Researcher: The target is the DNA polymerase beta domain protein region from Flexistipes, and the binder is a nanobody. Residues are numbered sequentially along each chain.
Target sequence: MPAAKNELTKEQILQYLREHKKELYEKYGVRKIGLFGSYARGNKSENSDIDLLLELEKPLGFAFVDLCDYLEKILNHNVDVLTPPMLQHNPELWEDVQEDIVNV
Starting nanobody: QVQLQESGGGLVQAGGSLRLSCAASGSVLRNGLKTWYRQAPGKQREWVATMLSKHFISYASSVEGRFTLSRDNAKNTVYLQMNSLKPEDTAVYYCNLALYTDEYWGQGTQVTVSS

Here is the predicted structure of the unmutated complex.
């Protein structure tokens, strides 16, 4: 019997995020969630970081780190979070992210 | 409060290599947008490379193929490996961390490439 590998698929990531979307909004003000990077393209490695674009309704301060930790907990994977304010000096990166984005 | 400390600059002959380091106080380099900029005398500051994750890295066309970003989360440090250096790469190199709405800069490290 083939053993399932410890893989997390694009579809599973989207499902977990959708299941927690209300809590993410209520606790952290997350309005929109986008998946990008290797998982969105379907060419992940087993230990790839999950790249998320988040739009927040208000600044979080230190709670931003708590949000990142929470996302890593619910996905059981390392997560890298990008937000529009972080891109103010990197317009080329914004274009790269938009090519891959999968909305949650 | 996040503090960034750059190191690894110096004088090198054309064709040579240097590795710049940017160490952060605290475990913040895992979560932010890490960017290197450079500024030559009399010129505007120039974007060099940006890392979100080890698998999402973008380079300016002038350095692509020659420079490599990496990070070591255990040491809370980002590296810029600079190979095949040219006199045109001479500049002060700055490390930048964008962590949500906050932005942090290092003091800069001088790189000088002699012909």
């Amino acid at each position: 019997m083939p053993a399932a590998k410890n893989e997390l698929t694009k579809e599973q990531i989207l499902q977990y995020l959708r299941e927690h979307k209300k809590e993410l909004y209520e606790k952290y003000g997350v309005r929109k969630i986008g998946l990008f990077g290797s998982y969105a393209r379907g060419n992940k490695s087993e230990n790839s970081d999950i790249d998320l674009l988040l739009e927040l309704e208000k600044p979080l301060g230190f709670a931003f780190v708590d949000l990142c930790d929470y996302l890593e907990k619910i996905l059981n994977h390392n997560v890298d979070v990008l937000t529009p304010p972080m891109l103010q000096h990197n317009p080329e990166l914004w274009e790269d992210v938009q090519e891959d984005i999968v909305n949650v | 409060q996040v503090q960034l400390q750059e190191s690894g600059g110096g004088l090198v002959q054309a064709g040579g290599s240097l590795r710049l380091s940017c160490a952060a106080s605290g475990s913040v380099l895992r979560n932010g947008l890490k960017t290197w900029y450079r500024q030559a005398p009399g010129k505007q500051r120039e974007w060099v490379a940006t890392m979100l994750s080890k698998h999402f890295i973008s380079y300016a066309s002038s350095v692509e193929g020659r420079f490599t970003l990496s990070r070591d989360n255990a040491k809370n440090t980002v590296y810029l490996q600079m190979n095949s250096l040219k006199p045109e790469d001479t500049a002060v190199y700055y490390c930048n961390l964008a962590l949500y709405t906050d932005e942090y800069w290092g003091q800069g490290t001088q790189v000088t490439v002699s012909s």
How does the starting design sit on the target?

Modeller: All three binder loops take part. In CDR1, Asn31 packs on the target's Cys68, and Leu33 sits among the target's Leu82, Met86 and Leu93. In CDR2, Leu52 and Phe56 share the target's Phe36, while Ser53 hydrogen-bonds to Asp51. In CDR3, Tyr100 settles among Leu56, Pro59, Phe64 and Thr83, and its side chain hydrogen-bonds to the backbone of Lys58. The target surface is therefore mixed: greasy patches edged with acidic residues. These structures, and every verdict on a change, come from computation; nothing here is measured at the bench.

Researcher: Trial 1 makes two changes to the starting design, S53Y in CDR2 and T101W in CDR3. Tell me whether the pair affects how the binder binds the target.

Modeller: It seems to: predicted binding weakens, so the starting design stays the parent sequence. Before the changes, Ser53 hydrogen-bonds to the target's Asp51 and touches Asp80, while Thr101 packs on Pro85. Neither large aromatic replacement is placed reliably by the model, so there are no new contacts to read. My inference is that the added bulk is hard to fit, but the trial can't say at which position.

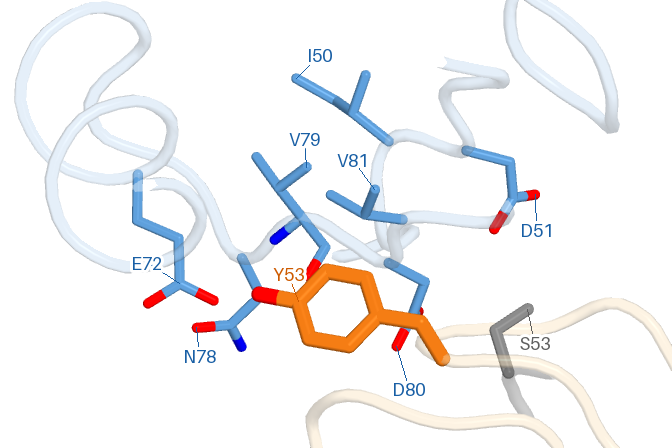
S53Y, with the new tyrosine (orange) laid onto the earlier design's pose over the old serine (gray), and the target's Ile50, Asp51, Glu72, Asn78, Val79, Asp80 and Val81 in blue. Throughout, dashed lines are the polar contacts of just the one model drawn; the text follows the consensus of the predictions, so the two can differ.

Researcher: I only have budget for variants that improve binding. Do G32R and L33V, made together in CDR1 of the parent sequence, qualify?

Modeller: They don't; predicted binding goes down, and the parent sequence is unchanged. Gly32 has only a marginal contact with the target's Met86, but its neighbour Leu33 packs on Leu82, Met86 and Leu93. The model gives no trustworthy placement for either new side chain. Valine is smaller than leucine and may fill that greasy site less well, though the arginine arriving next door could equally be to blame.

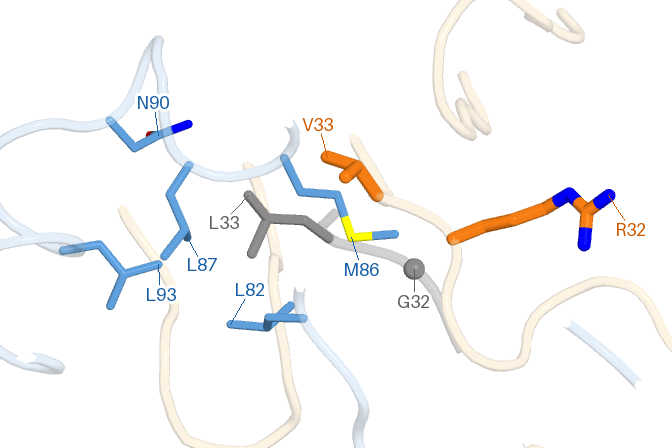
L33V and G32R, with the target's Leu82, Met86, Leu87, Asn90 and Leu93.

Researcher: Gain, loss or no change from A98L, in CDR3 of the same parent?

Modeller: No change is predicted, and the parent sequence stands. Ala98 packs on the target's Met86. Leu98 makes only a glancing contact with Pro85, and the whole pose shifts: Leu33 gives up Leu93 and Thr50 gives up its hydrogen bond to Asn90, while Val28 picks up Val65 and Leu52 picks up Leu93 and Asn90. The gains and losses may roughly cancel.

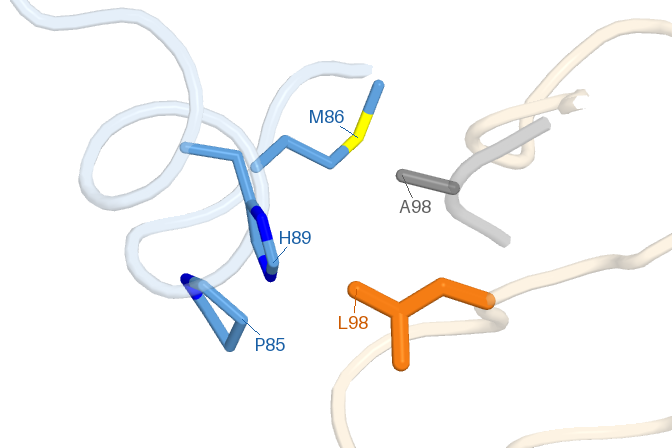
A98L, with the target's Pro85, Met86 and His89.

Researcher: Next come N31F in CDR1 and S53G in CDR2, together on the parent sequence. Tell me whether they affect how the binder binds the target.

Modeller: They seem to: predicted binding improves by a large margin, and the double variant becomes the parent sequence. Asn31 touches only the target's Cys68, whereas Phe31 spreads over Val65, Cys68, Asp69 and Glu72. Gly53 gives up the hydrogen bond to Asp51 and just grazes Asp80. Elsewhere Leu33 loses Leu93, Trp47 loses Glu92 and Thr50 loses its hydrogen bond to Asn90. The broad apolar contact of the phenylalanine is a likely source of the gain, but the two changes are never separated, so glycine's share is unknown.

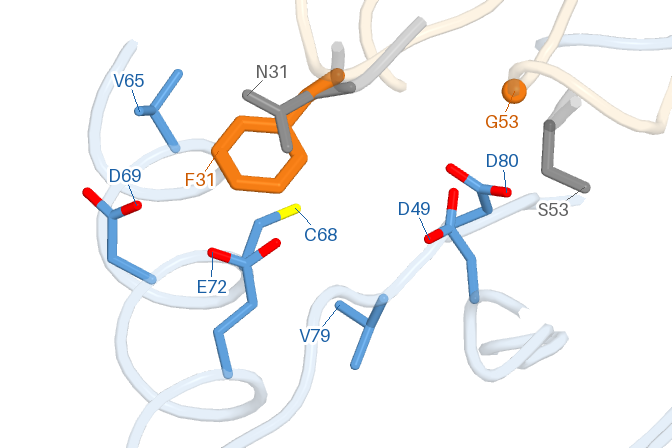
N31F and S53G, with the target's Asp49, Val65, Cys68, Asp69, Glu72, Val79 and Asp80.

Researcher: On that new parent, Y100H changes the middle of CDR3. I only have budget for variants that improve binding. Does it qualify?

Modeller: It qualifies; predicted binding goes up, and His100 enters the parent sequence. Tyr100 packs on the target's Leu56, Lys58, Pro59, Phe64, Thr83 and Pro85, and hydrogen-bonds to the backbone of Lys58. His100 keeps that hydrogen bond and nearly all the packing, losing only the contact with the Lys58 side chain, and adds a hydrogen bond to Thr83. A smaller, more polar ring seems to suit a pocket that is partly greasy and partly polar. This change is made alone, so the credit is its own.

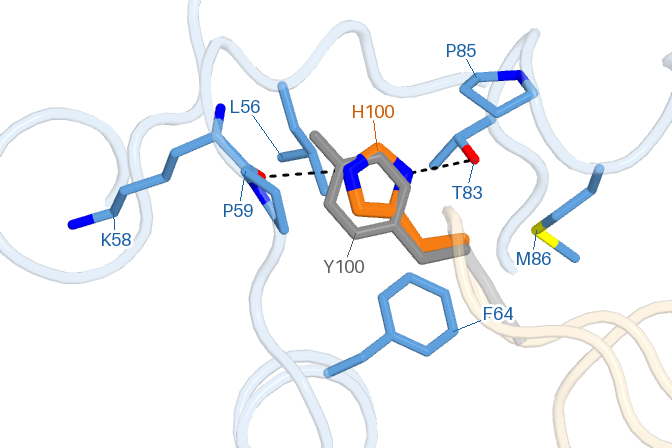
Y100H, with the target's Leu56, Lys58, Pro59, Phe64, Thr83, Pro85 and Met86.

Researcher: Gain, loss or no change from F31R in CDR1 plus Y104P in CDR3?

Modeller: Loss, and a large one by prediction; the parent sequence keeps Phe31 and Tyr104. Phe31 lies across the target's Val65, Cys68, Asp69 and Glu72, while Tyr104 has only a slight contact with Phe62. Neither replacement gets a dependable position in the model. Arginine could in principle pair with the acidic residues nearby, yet it gives up the phenylalanine's apolar surface, which may cost more. The proline could also be responsible, and this trial doesn't separate them.

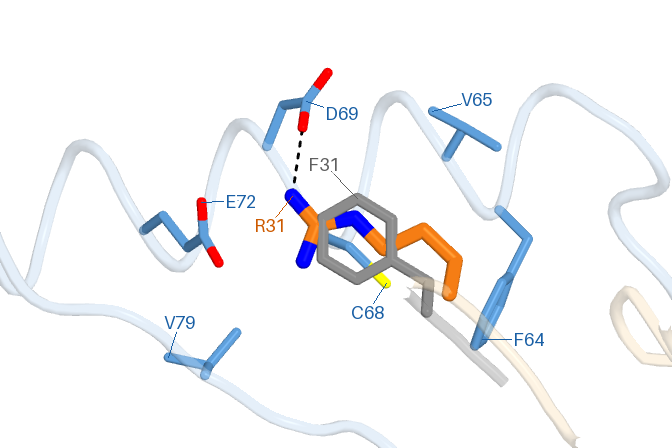
F31R, with the target's Phe64, Val65, Cys68, Asp69, Glu72 and Val79.

Researcher: Tell me whether F56M, in CDR2 of the parent sequence, affects how the binder binds the target.

Modeller: It doesn't appear to; predicted binding is flat and Phe56 stays. The phenylalanine packs on the target's Phe36 and Val97. Methionine holds on to Phe36 and lets go of Val97. Both side chains are large and apolar, which may be all this spot requires.

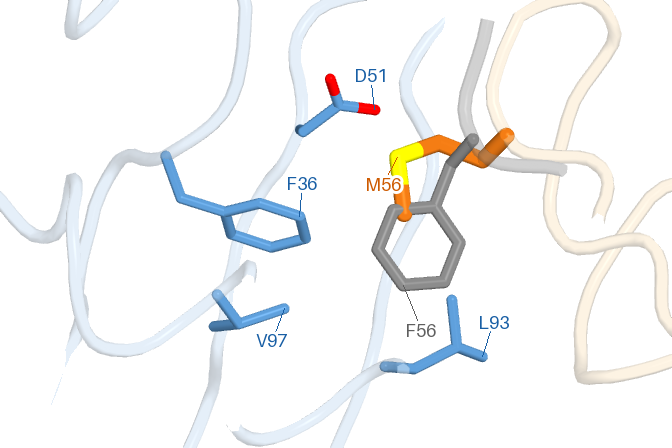
F56M, with the target's Phe36, Asp51, Leu93 and Val97.

Researcher: Now K54E in CDR2, with H100Y restoring the tyrosine in CDR3. I only have budget for variants that improve binding. Does the pair qualify?

Modeller: It doesn't; predicted binding goes down, and the parent sequence keeps Lys54 and His100. The side chain of Lys54 hydrogen-bonds to the backbone of the target's Asn47, and Glu54 finds no lasting partner. Tyr100 regains the Lys58 side chain and adds Leu60, but loses the hydrogen bond to Thr83. Undoing Y100H, which helps when made alone, probably accounts for some of the drop; what K54E adds can't be told.

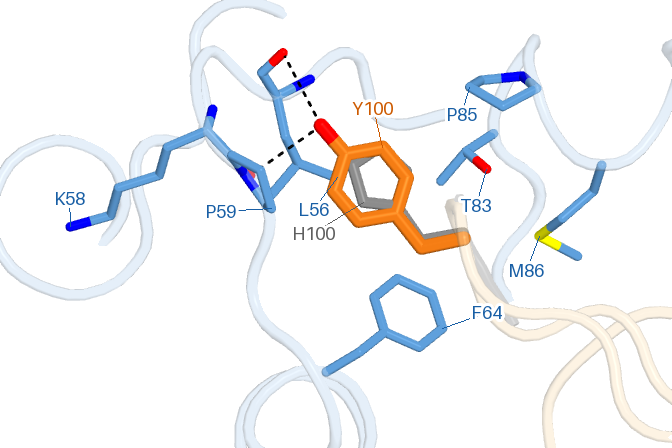
H100Y, with the target's Leu56, Lys58, Pro59, Phe64, Thr83, Pro85 and Met86.

Researcher: Gain, loss or no change from S58R, late in CDR2?

Modeller: Gain: predicted binding improves, and Arg58 joins the parent sequence. Ser58 only brushes the target's Leu93. Arg58 packs properly on Leu93 and forms a salt bridge with Asp96. A long, positively charged side chain beside an acidic residue is a natural match, and because the change is made alone, the improvement belongs to it.

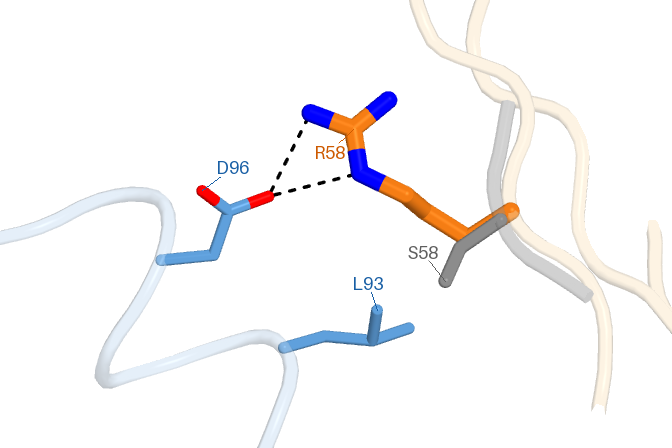
S58R, with the target's Leu93 and Asp96.

Researcher: Take that parent and add L52N in CDR2 and E103I in CDR3. Tell me whether they affect how the binder binds the target.

Modeller: They seem to: predicted binding weakens, and neither is kept. Leu52 packs on the target's Asp80 and Leu82; Asn52 retains only Leu82. Glu103 hydrogen-bonds to His89, and Ile103 has no stable contact at all. Phe56 and Val28 pick up some packing elsewhere, evidently not enough to compensate. Each change swaps polar for apolar or the reverse, a plausible mismatch at both places, but the loss can't be divided between them.

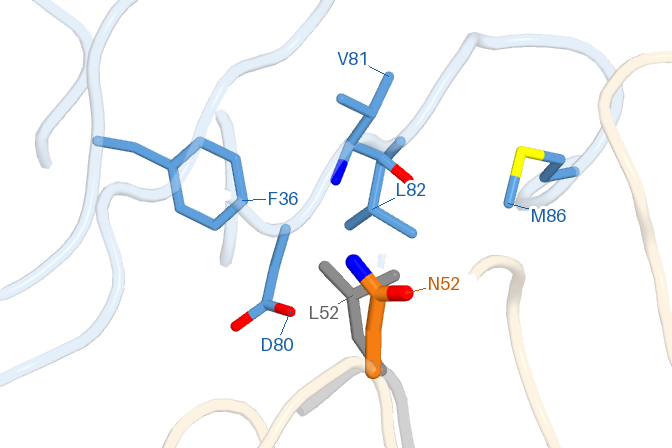
L52N, with the target's Phe36, Asp80, Val81, Leu82 and Met86.

Researcher: I only have budget for variants that improve binding. Do K54T in CDR2 and Y104I in CDR3 qualify together?

Modeller: They don't; predicted binding is flat, so the parent sequence is unaltered. Thr54 loses the hydrogen bond to the backbone of the target's Asn47 and merely skims Asp49 and Asp80. Ile104 drops the slight contact that Tyr104 has with Phe62. Neither original contact looks essential, though a small gain from one change could be hiding a small loss from the other.

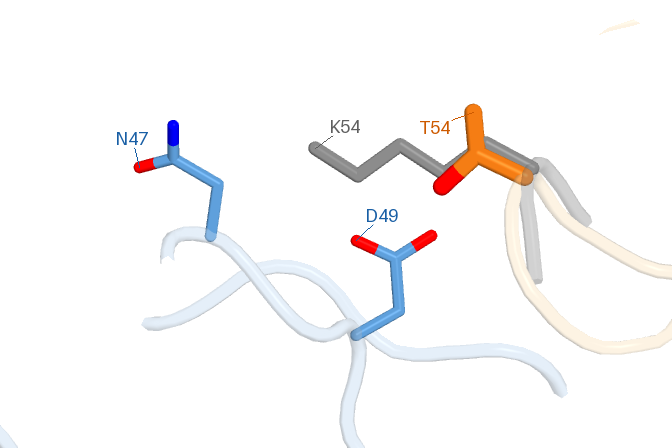
K54T, with the target's Asn47 and Asp49.

Researcher: Gain, loss or no change from R30K in CDR1?

Modeller: No change in predicted binding, and Arg30 stays. Arginine forms a salt bridge with the target's Glu72, and lysine forms the same one. Positive charge appears to be what counts here, more than which residue carries it.

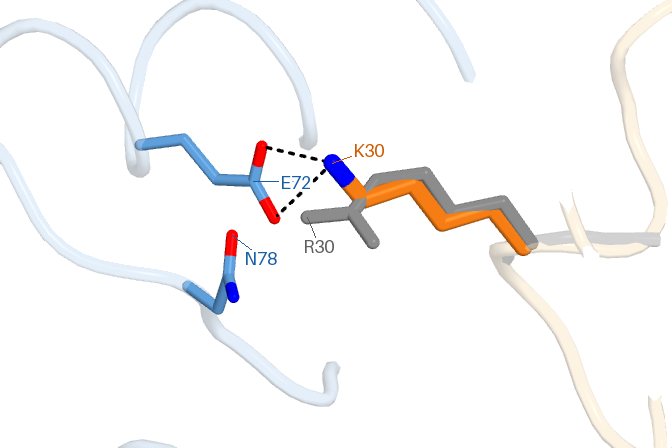
R30K, with the target's Glu72 and Asn78.

Researcher: Back to Leu33 in CDR1, this time as L33K on its own. Tell me whether it affects how the binder binds the target.

Modeller: It seems to: predicted binding weakens severely, and Leu33 is retained. On paper the lysine looks busy. It still packs on the target's Met86, and it gains hydrogen bonds to the Met86 backbone and to Asn90. Around it, though, Trp47 loses Asn90, Leu52 loses Asp80 and Ala98 loses Met86. The likely cost is placing a charged group in a largely greasy site, which the new hydrogen bonds don't repay.

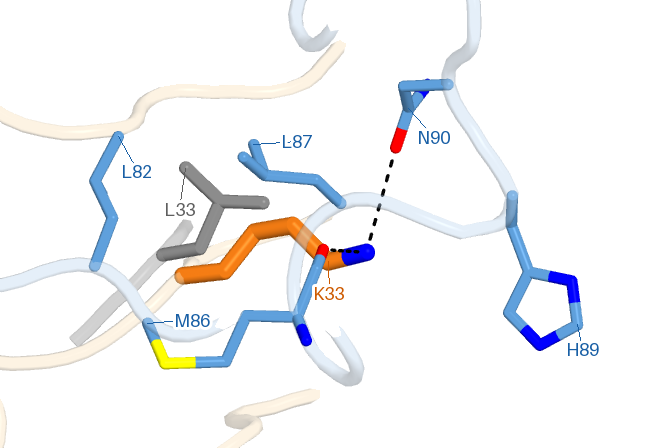
L33K, with the target's Leu82, Met86, Leu87, His89 and Asn90.

Researcher: A98L again, now on the current parent sequence, which carries Phe31, Gly53, Arg58 and His100. I only have budget for variants that improve binding. Does it qualify?

Modeller: It doesn't; predicted binding is flat, and Ala98 remains. This time leucine keeps the target's Met86 and adds His89. Leu33 also gains Leu82 and Asn90, but Trp47 loses Asn90, Thr50 loses Leu93 and Phe56 loses Val97. As before, a larger apolar side chain seems to rearrange contacts without a net benefit.

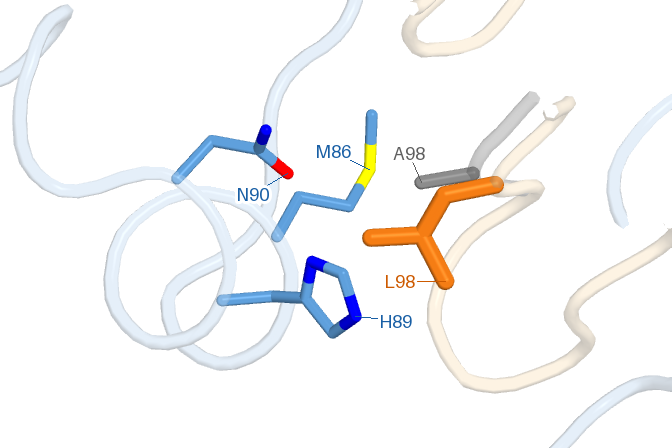
A98L, with the target's Met86, His89 and Asn90.

Researcher: Gain, loss or no change from D102L in CDR3?

Modeller: No change is predicted, so Asp102 stays. The aspartate barely meets the target's Gly61, while Leu102 packs on both Gly61 and Phe62. That should look favourable, and the contacts don't explain why it yields nothing.

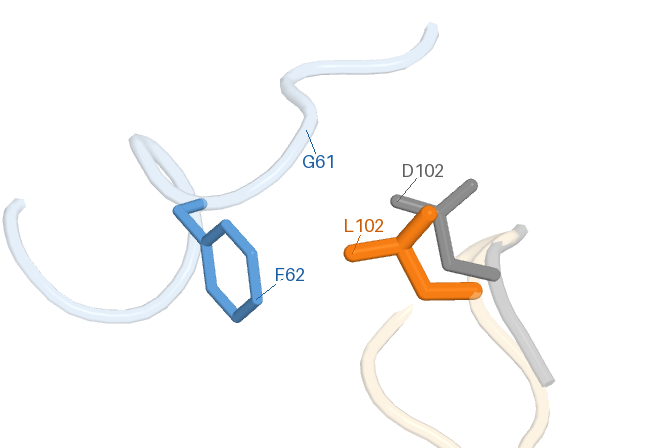
D102L, with the target's Gly61 and Phe62.

Researcher: And L33F, which keeps position 33 apolar but makes it aromatic? Tell me whether it affects how the binder binds the target.

Modeller: It seems to: predicted binding weakens greatly, and the parent sequence holds. Leu33 packs on the target's Met86, whereas Phe33 touches Leu82, Met86, Leu87 and Leu93. More contacts accompany a much poorer prediction, so the contact list doesn't explain the result. The ring may simply be too big for the space.

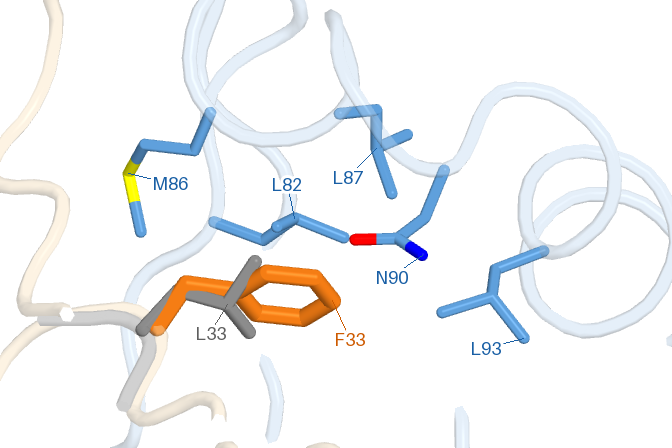
L33F, with the target's Leu82, Met86, Leu87, Asn90 and Leu93.

Researcher: Which sequence is the best overall, and how does it differ from the start?

Modeller: It is the parent sequence carrying N31F, S53G, S58R and Y100H, and its predicted binding is far better than the starting design's.
Best design: QVQLQESGGGLVQAGGSLRLSCAASGSVLRFGLKTWYRQAPGKQREWVATMLGKHFIRYASSVEGRFTLSRDNAKNTVYLQMNSLKPEDTAVYYCNLALHTDEYWGQGTQVTVSS

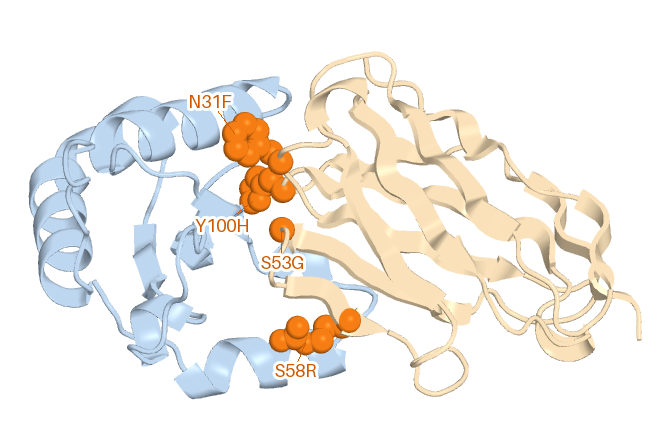
The whole final complex, with the target in pale blue, the binder in pale orange, and the side chains that differ from the start as orange spheres.

Researcher: So what does this target want from a binder?

Modeller: The predictions favor matching each patch in kind. At position 33, facing the target's Met86, keep leucine: lysine and phenylalanine are each much worse alone, and valine does poorly alongside G32R. At 31, a phenylalanine over Val65 and Cys68 looks best, although each trial there includes a second change. At 100, histidine beats tyrosine in a clean comparison, combining ring packing with hydrogen bonds to Thr83 and the Lys58 backbone.

The acidic rim favors positive charge. Arg58 pairs with Asp96 and clearly helps, and at 30 either arginine or lysine serves Glu72. Position 56 accepts phenylalanine or methionine, and 98 accepts alanine or leucine.

Some advice is less certain. Glycine at 53 belongs to the best design, and tyrosine there appears in a losing pair, so small looks safer. Leu52 and Glu103 are worth keeping, since replacing both together hurts. Lys54 seems replaceable by threonine, while glutamate there is unproven.

What to avoid is charge or extra bulk at 33, and counting contacts as if each were a gain: L33F and D102L both add packing, and neither is predicted to help.